# Mutating a minibinder against a SnoaL-like enzyme

The target is a putative SnoaL-like aldol condensation-catalyzing enzyme from Streptomyces.

Target sequence: MSTPEQNRELVLTAFDTLFGKRDYEAAQEFWSEDYRQHSRHIPPGREGLFDLVRALPATLRYDNQLAVAEGDYVMLYGRYSGTGDAAAVVADVVHVENGRLTEHWDVWEDEASRAESASGLPMFGDHFPPDRAG

Starting binder sequence: VYRNAFEFFRRIAGRMSARAFREAIRAEEAYRALRRLIERSRLSEREKERLRRDLERARREARR

Backbone model:
């Protein structure tokens, strides 16, 4: 049984391994064989997630702004960019069991440019992305 | 029902532009991953066959 802080660090390391390093062999040690996901965007299972990443451009980048853990859950607020369109700002929720990522949910939104922002404040970090080329 | 392979992958990938899709299918690893994604989908066999053919066509065009 792992502590919330251990779970937090495990999930951050797993995300870097998969999305940062794109090291699928190493990533298999973080995602469980019975991994389940509830994302509208990710195909089923661990293999669906890994194949999605394999299909994305090499410029894919994940940046994390906040990670918090409670019990066996870790919630991440982050940004996925480098796929050719606007970046996605994503809240990821991950369940951890036996030192592995076993279940995942997310909600996702297109990162708003300054022109798209009702608040005048960026969704991620301290700066708006540039306006999209039309 | 998806009109073509790009529309299928744009829905599941969320943020793939048409340009990014064309670049991805030029690479063998990405192309084979996209084929596996079709096979694992919940689409009918008829729909999978249509998407396989369209993906092959799109890859040939992207490699010109």
């Amino acid at each position: 049984m792992s502590t919330p802080e251990q779970n937090r660090e495990l999930v951050l390391t797993a995300f870097d391994t998969l999305f940062g390093k794109r090291d699928y062999e190493a990533a298999q040690e973080f995602w469980s064989e019975d991994y389940r996901q509830h994302s509208r965007h990710i195909p089923p299972g661990r293999e669906g997630l890994f194949d999605l990443v394999r299909a994305l451009p090499a410029t894919l980048r994940y940046d994390n702004q906040l990670a918090v853990a409670e019990g066996d859950y870790v919630m991440l607020y982050g940004r996925y960019s480098g796929t050719g369109d606007a970046a996605a700002v994503v809240a990821d929720v991950v369940h951890v069991e036996n030192g592995r990522l076993t279940e995942h949910w997310d909600v996702w939104e297109d990162e708003a440019s300054r022109a798209e922002s009702a608040s005048g404040l960026p969704m991620f970090g301290d700066h708006f992305p540039p306006d999209r080329a039309g | 029902v998806y009109r073509n392979a790009f529309e299928f992958f744009r829905r599941i990938a969320g943020r793939m532009s048409a340009r990014a899709f064309r670049e991805a299918i030029r690479a063998e690893e990405a192309y084979r991953a996209l084929r596996r994604l079709i096979e694992r989908s919940r689409l009918s066999e008829r729909e999978k066959e249509r998407l396989r053919r369209d993906l092959e066509r799109a890859r040939r065009e992207a490699r010109r």

The structures and the effect of every mutation are computed predictions, not measurements.

## Design 1: arginine 15 to isoleucine, arginine 36 to tyrosine, leucine 37 to tyrosine

Is this binder predicted to gain or lose affinity?

Prediction: It loses a great deal. In the starting binder, Arg15 and Arg36 form salt bridges with target Asp110 and Asp51 respectively, while Leu37 rests against target Pro43, Gly48 and Asp51. The variant lacks both charges and has no reliable placement, so the start remains the working design.

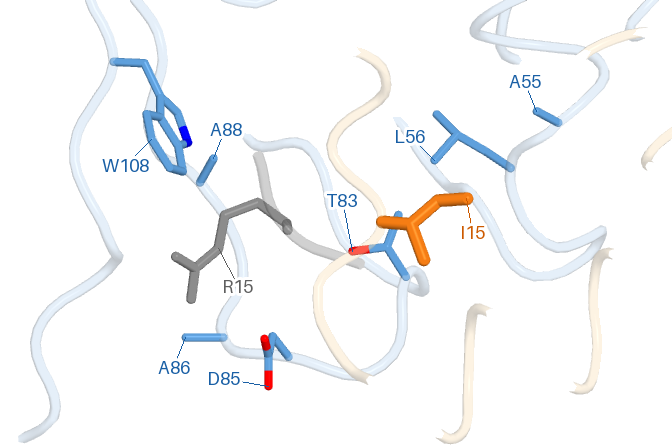
Arginine 15 (gray) to isoleucine (orange), with target residues including Thr83, Ala88 and Trp108 in blue. In every panel, a dashed line is a polar contact in that particular model; the description keeps to bonds found in a majority of the models.

## Design 2: isoleucine 12 to leucine, arginine 26 to glycine, alanine 27 to glutamate

Are these mutations good or bad for predicted binding?

Prediction: Good. Binder Ile12 only grazes target His41, Ile42, Pro43 and Leu52, whereas leucine settles against that proline. Its different branching may fit better, but binder positions 26 and 27 could contribute despite making no lasting contact. This becomes the working design.

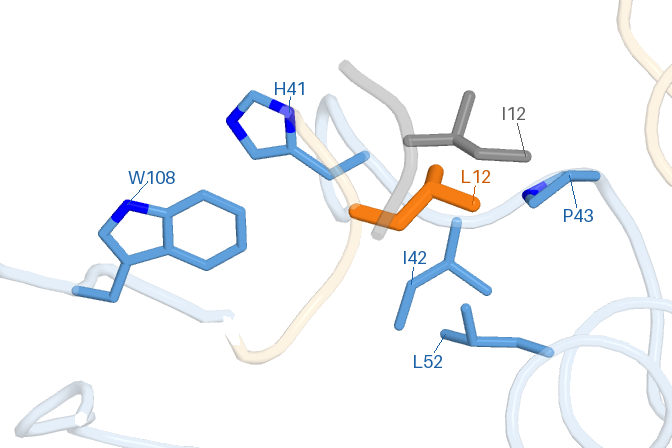
Isoleucine 12 to leucine, with target His41, Pro43 and Leu52.

## Design 3: arginine 40 to asparagine

Assume this mutation is introduced. Is binding predicted to drop?

Prediction: Yes, it drops. Binder Arg40 lies against target Glu47 and forms a salt bridge with target Asp51. Asparagine loses both contacts, suggesting that this acidic helix favors a long, positive side chain. The arginine stays.

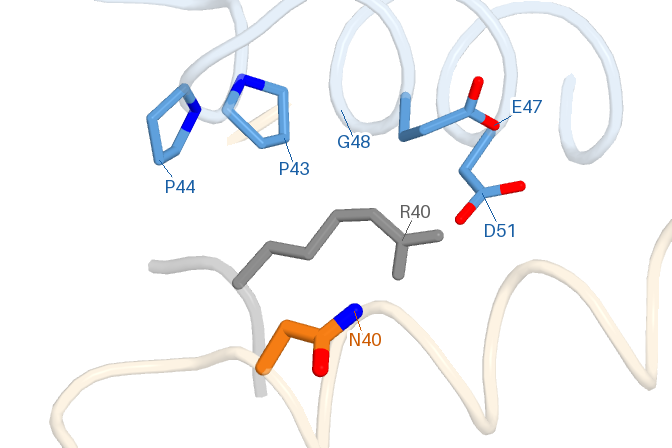
Arginine 40 to asparagine, with target Glu47 and Asp51.

## Design 4: arginine 15 to asparagine, alanine 33 to histidine, arginine 36 to lysine

Does modelled affinity rise or fall?

Prediction: It falls sharply, leaving no dependable bound arrangement. Neutral asparagine cannot replace binder Arg15's salt bridge to target Asp110, and histidine may crowd the spot where binder Ala33 meets target Asp51, Arg54 and Ala55. Lysine keeps the charge facing that aspartate but has less reach. None is kept.

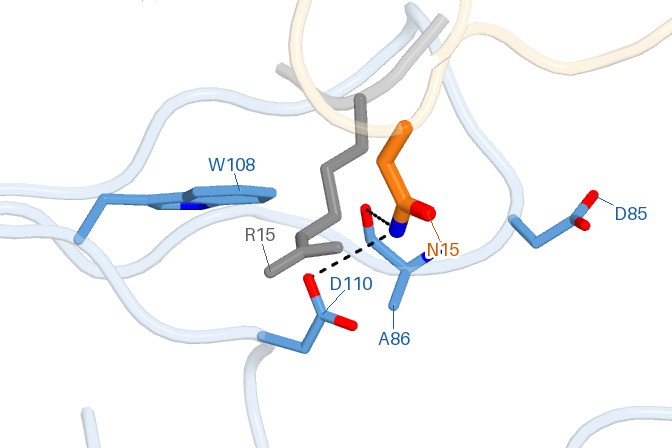
Arginine 15 to asparagine, with target Trp108 and Asp110.

## Design 5: arginine 15 to isoleucine, alanine 20 to tyrosine, alanine 24 to lysine

Good or bad for binding in the model?

Prediction: Very bad. The charge that pairs with target Asp110 disappears again. Binder Ala20 touches target Pro57 and binder Ala24 skims target Ala55, so larger residues may also lack room. The variant cannot be placed with confidence and is dropped.

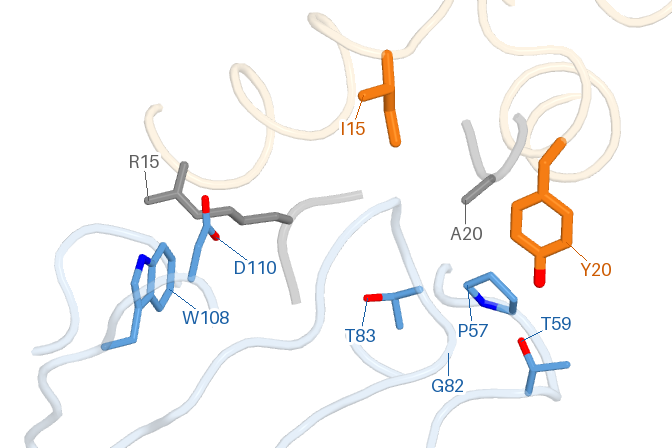
Arginine 15 to isoleucine and alanine 20 to tyrosine, with target Pro57, Thr83 and Asp110.

## Design 6: arginine 59 to tyrosine

With this mutation, is binding expected to weaken?

Prediction: No, it strengthens. Neither residue, on the binder's fourth helix, holds a target contact, so the effect is presumably indirect. Binder Phe9 gains hydrophobic contacts with target Leu52, Ala55 and Leu56, while binder Ala20 and Leu34 ease away from target Pro57 and Ala55 respectively. Tyr59 joins the working design.

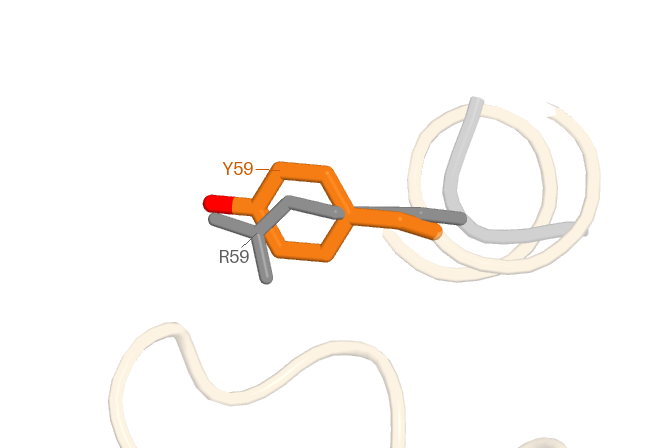
Arginine 59 to tyrosine, with no target residue close enough to draw.

## Design 7: phenylalanine 9 to tryptophan, alanine 33 to tyrosine

Does this variant gain or lose predicted affinity?

Prediction: It loses heavily. Binder Phe9 already fits against target Leu52, Ala55 and Leu56, and binder Ala33 against target Asp51 and Arg54. Bigger side chains may overfill either site, though no trustworthy complex emerges to show which. Both are discarded.

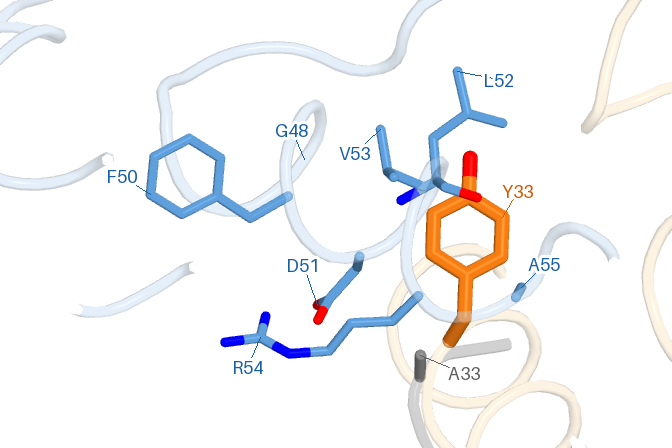
Alanine 33 to tyrosine, with target Asp51, Arg54 and Ala55.

## Design 8: phenylalanine 9 to asparagine, arginine 36 to lysine, arginine 40 to asparagine

Is this combination good or bad for computed binding?

Prediction: Very bad, with the binder's position left uncertain. Small, polar asparagine probably covers the target's hydrophobic patch poorly, and both arginines that pair with target Asp51 are replaced. The working design stands.

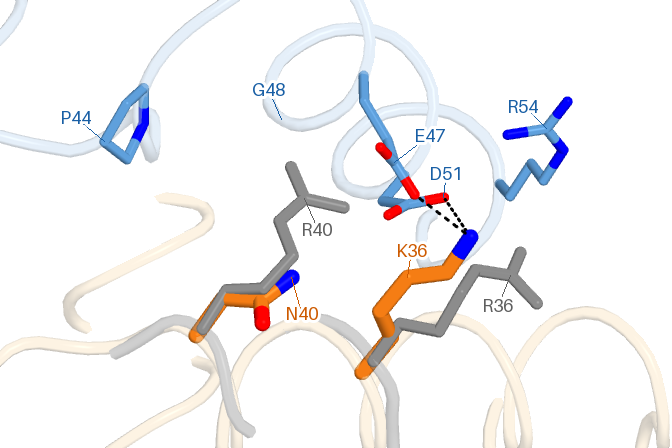
Arginine 36 to lysine and arginine 40 to asparagine, with target Glu47, Asp51 and Arg54.

## Design 9: arginine 11 to glutamate, methionine 16 to glutamate

Suppose both are introduced. Is binding predicted to drop?

Prediction: Yes, steeply. Binder Met16 lies on target Leu56 and Pro57, a nonpolar surface likely to disfavor a charge, while binder Arg11 only brushes target His41. The variant finds no convincing fit and is set aside.

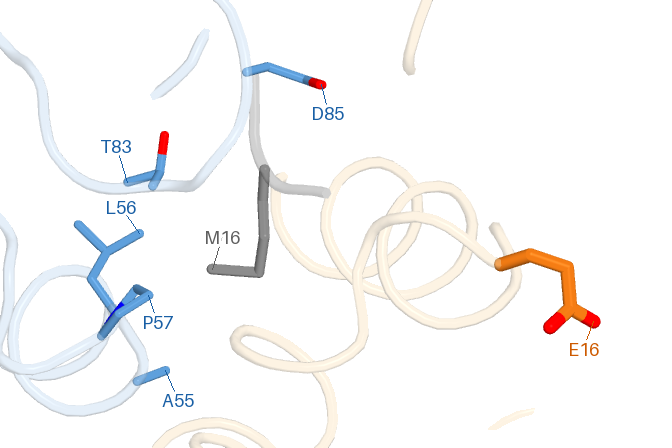
Methionine 16 to glutamate, with target Leu56 and Pro57.

## Design 10: arginine 11 to aspartate

Should we expect a gain or a loss of affinity?

Prediction: A loss. Both residues only brush target His41, so the contacts do not explain it. The working design keeps Arg11.

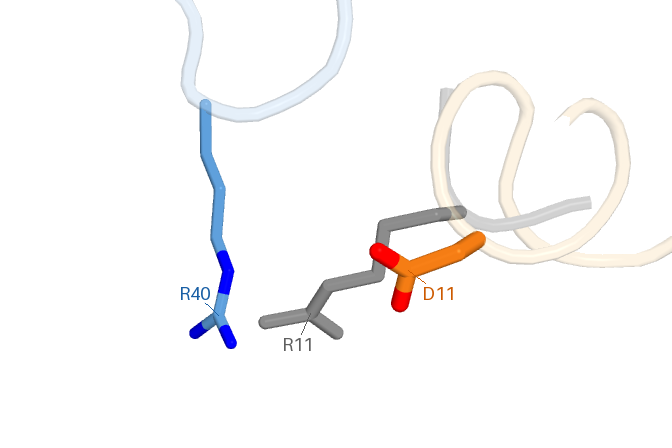
Arginine 11 to aspartate, with target Arg40.

## Design 11: leucine 12 to asparagine, methionine 16 to leucine, alanine 33 to valine

Good or bad for predicted binding?

Prediction: Very bad, and no clear binding mode remains. Asparagine puts a polar group where binder Leu12 meets target Pro43, leucine reshapes the side chain facing target Leu56 and Pro57, and branched valine may crowd target Asp51 and Arg54. Any could be responsible, and none is kept.

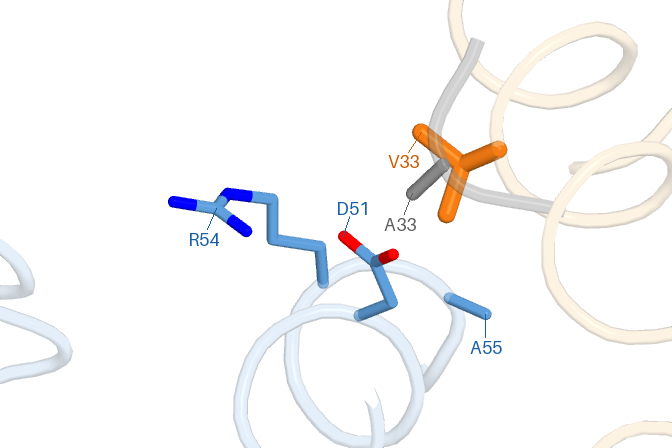
Alanine 33 to valine, with target Asp51, Arg54 and Ala55.

## Design 12: arginine 15 to alanine, arginine 36 to alanine, leucine 37 to tyrosine

If these mutations are made, does modelled binding weaken?

Prediction: Yes, greatly. Alanines cannot form the salt bridges to target Asp110 and Asp51, and tyrosine may be too large for binder Leu37's place beside target Pro43 and Gly48. The variant has no reliable placement and is dropped.

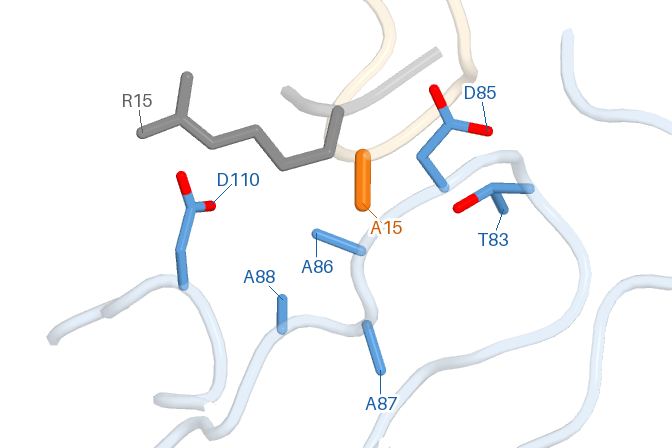
Arginine 15 to alanine, with target Thr83, Asp85 and Asp110.

## Design 13: leucine 34 to threonine, arginine 40 to histidine

Does this pair raise or lower predicted affinity?

Prediction: It lowers it sharply, leaving the complex uncertain. Shorter, mostly neutral histidine is unlikely to preserve binder Arg40's salt bridge with target Asp51. Binder Leu34 hardly reaches target Ala55, but threonine may destabilize the binder's third helix. Neither is kept.

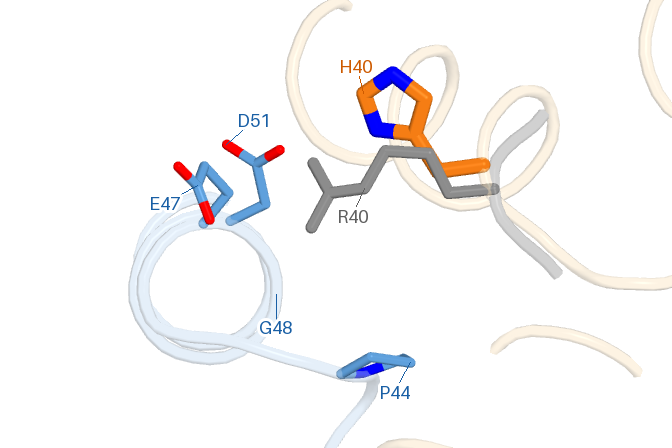
Arginine 40 to histidine, with target Glu47 and Asp51.

## Design 14: arginine 11 to aspartate, glycine 26 to arginine

Together, are these good or bad for computed binding?

Prediction: Good. Binder position 11 still grazes target His41, and position 26 still has no lasting contact. Elsewhere, binder Ala33 gains contact with target Ala55, while binder Met16 loses target Leu56.

Because the aspartate alone is unfavorable, the restored Arg26 makes the difference here, perhaps by steadying the binder's second helix better than flexible glycine does. Both enter the working design.

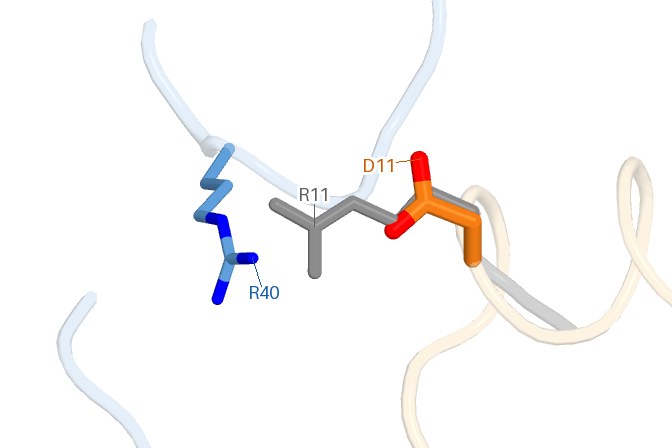
Arginine 11 to aspartate, with target Arg40.

## Design 15: alanine 18 to glutamate, arginine 35 to tyrosine, arginine 52 to leucine

Assume all three are introduced. Is binding predicted to drop?

Prediction: No, it rises. None of these positions consistently touches the target, before or after. Binder Ser17 gains contact with target Gly84, and binder Arg36 loses its packing against target Asp51 while keeping the salt bridge. These shifts offer no clear explanation. All three mutations are carried forward.

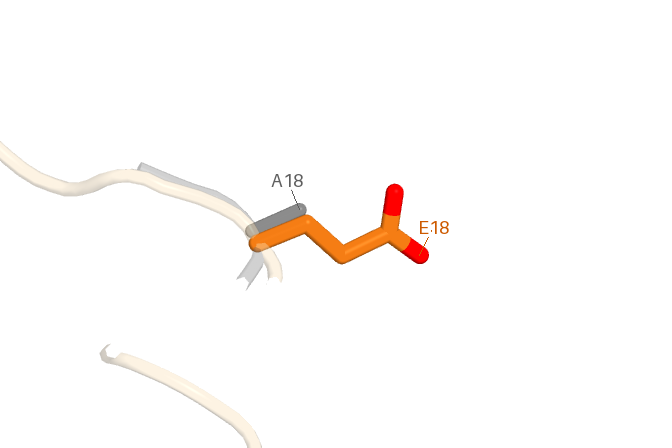
Alanine 18 to glutamate, with no target residue close enough to draw.

## Design 16: arginine 15 to tyrosine

Is this variant expected to gain or lose affinity?

Prediction: It loses affinity. Tyrosine keeps the backbone hydrogen bond to target Thr83 and rests against target Thr83 and Ala88, but gives up target Ala86 and the salt bridge to Asp110. Binder Ser17 and Ala20 also lose their hold on target Thr83. Arginine therefore seems both to supply a charge and to position the binder's loop, and it stays.

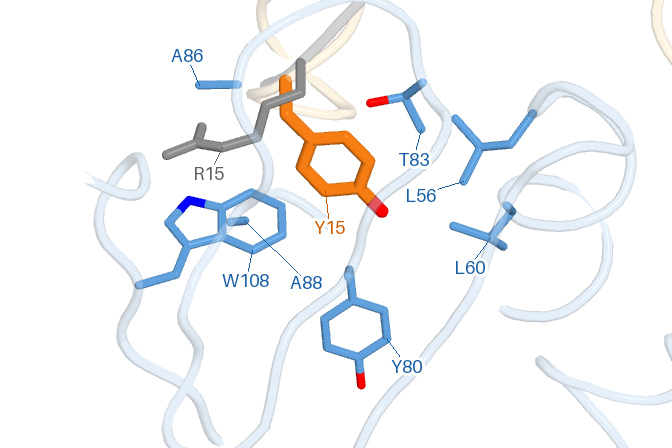
Arginine 15 to tyrosine, with target Thr83, Ala86 and Ala88.

## Design 17: phenylalanine 9 to tyrosine, alanine 20 to valine, leucine 34 to arginine

Good or bad for modelled binding?

Prediction: Very bad, with no dependable complex. Tyrosine may bury a hydroxyl against target Leu52, Ala55 and Leu56, valine adds bulk beside target Thr83, and arginine brings a charge near target Ala55. Their effects cannot be separated, and all are discarded.

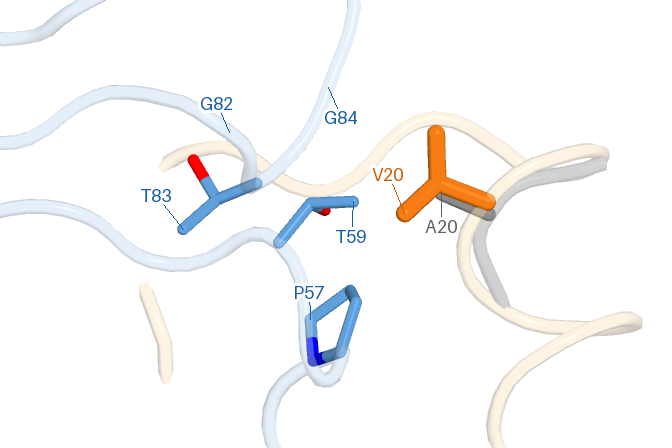
Alanine 20 to valine, with target Pro57 and Thr83.

## Design 18: arginine 15 to glutamate, alanine 33 to leucine, leucine 34 to lysine

With these in place, is binding predicted to fall?

Prediction: Yes, a long way. Glutamate probably repels target Asp110, which arginine attracts. Leucine may not fit binder Ala33's space against target Asp51, Arg54 and Ala55, and lysine replaces a hydrophobic neighbor. The binder's placement becomes unreliable, and the working design is unchanged.

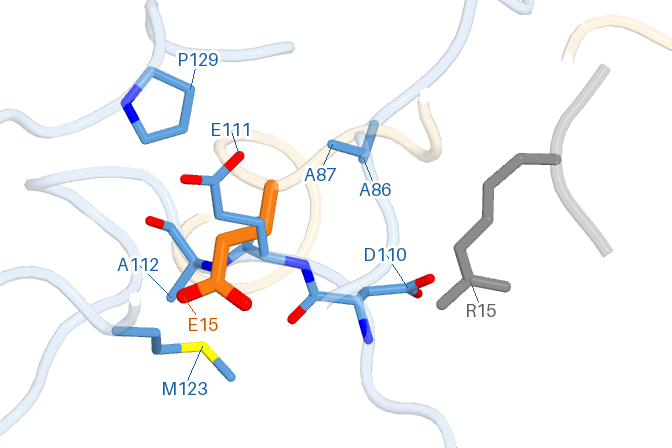
Arginine 15 to glutamate, with target Ala86, Asp110 and Glu111.

## What this target wants from a binder

Design 15 is the best overall and is predicted to bind far better than the start. Its new residues are Asp11, Leu12, Glu18, Glu27, Tyr35, Leu52 and Tyr59.

Final binder sequence: VYRNAFEFFRDLAGRMSERAFREAIREEEAYRALYRLIERSRLSEREKERLLRDLERAYREARR

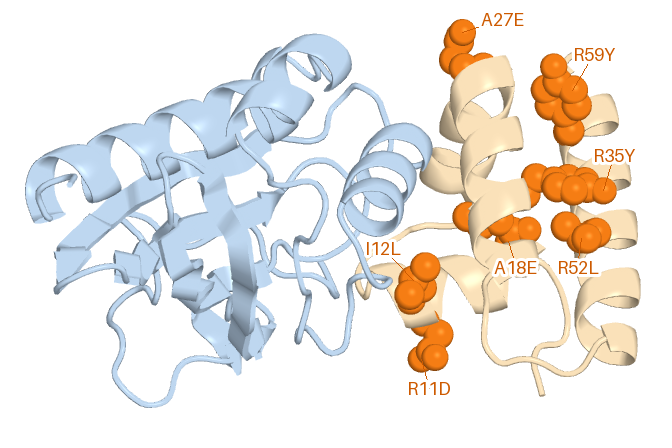
The final complex, with the target pale blue, the binder pale orange and side chains that differ from the start as orange spheres.

The predictions favor long, positive side chains facing the target's aspartates: binder Arg15 for Asp110, and binder Arg36 and Arg40 for Asp51. Single mutations support positions 15 and 40, whereas position 36 changes only in combinations. Binder Glu29 adds a salt bridge to target Arg54, and binder Ser17 shares a backbone hydrogen bond with target Thr83.

They also favor nonpolar residues on the target's hydrophobic surface. Binder Phe9 covers target Leu52, Ala55 and Leu56, binder Leu12 and Leu37 meet target Pro43, and binder Met16 lies on target Pro57. Small alanines at binder positions 20, 24, 30 and 33 appear to let the helices approach closely.

The predictions argue against removing the bridging arginines, enlarging Ala20, Ala33 or Leu37 in the binder, or making its hydrophobic contacts polar, although the last two lessons rest on combined mutations. Positions away from the interface also deserve attention, since binder Tyr59 improves predicted binding without a steady contact of its own.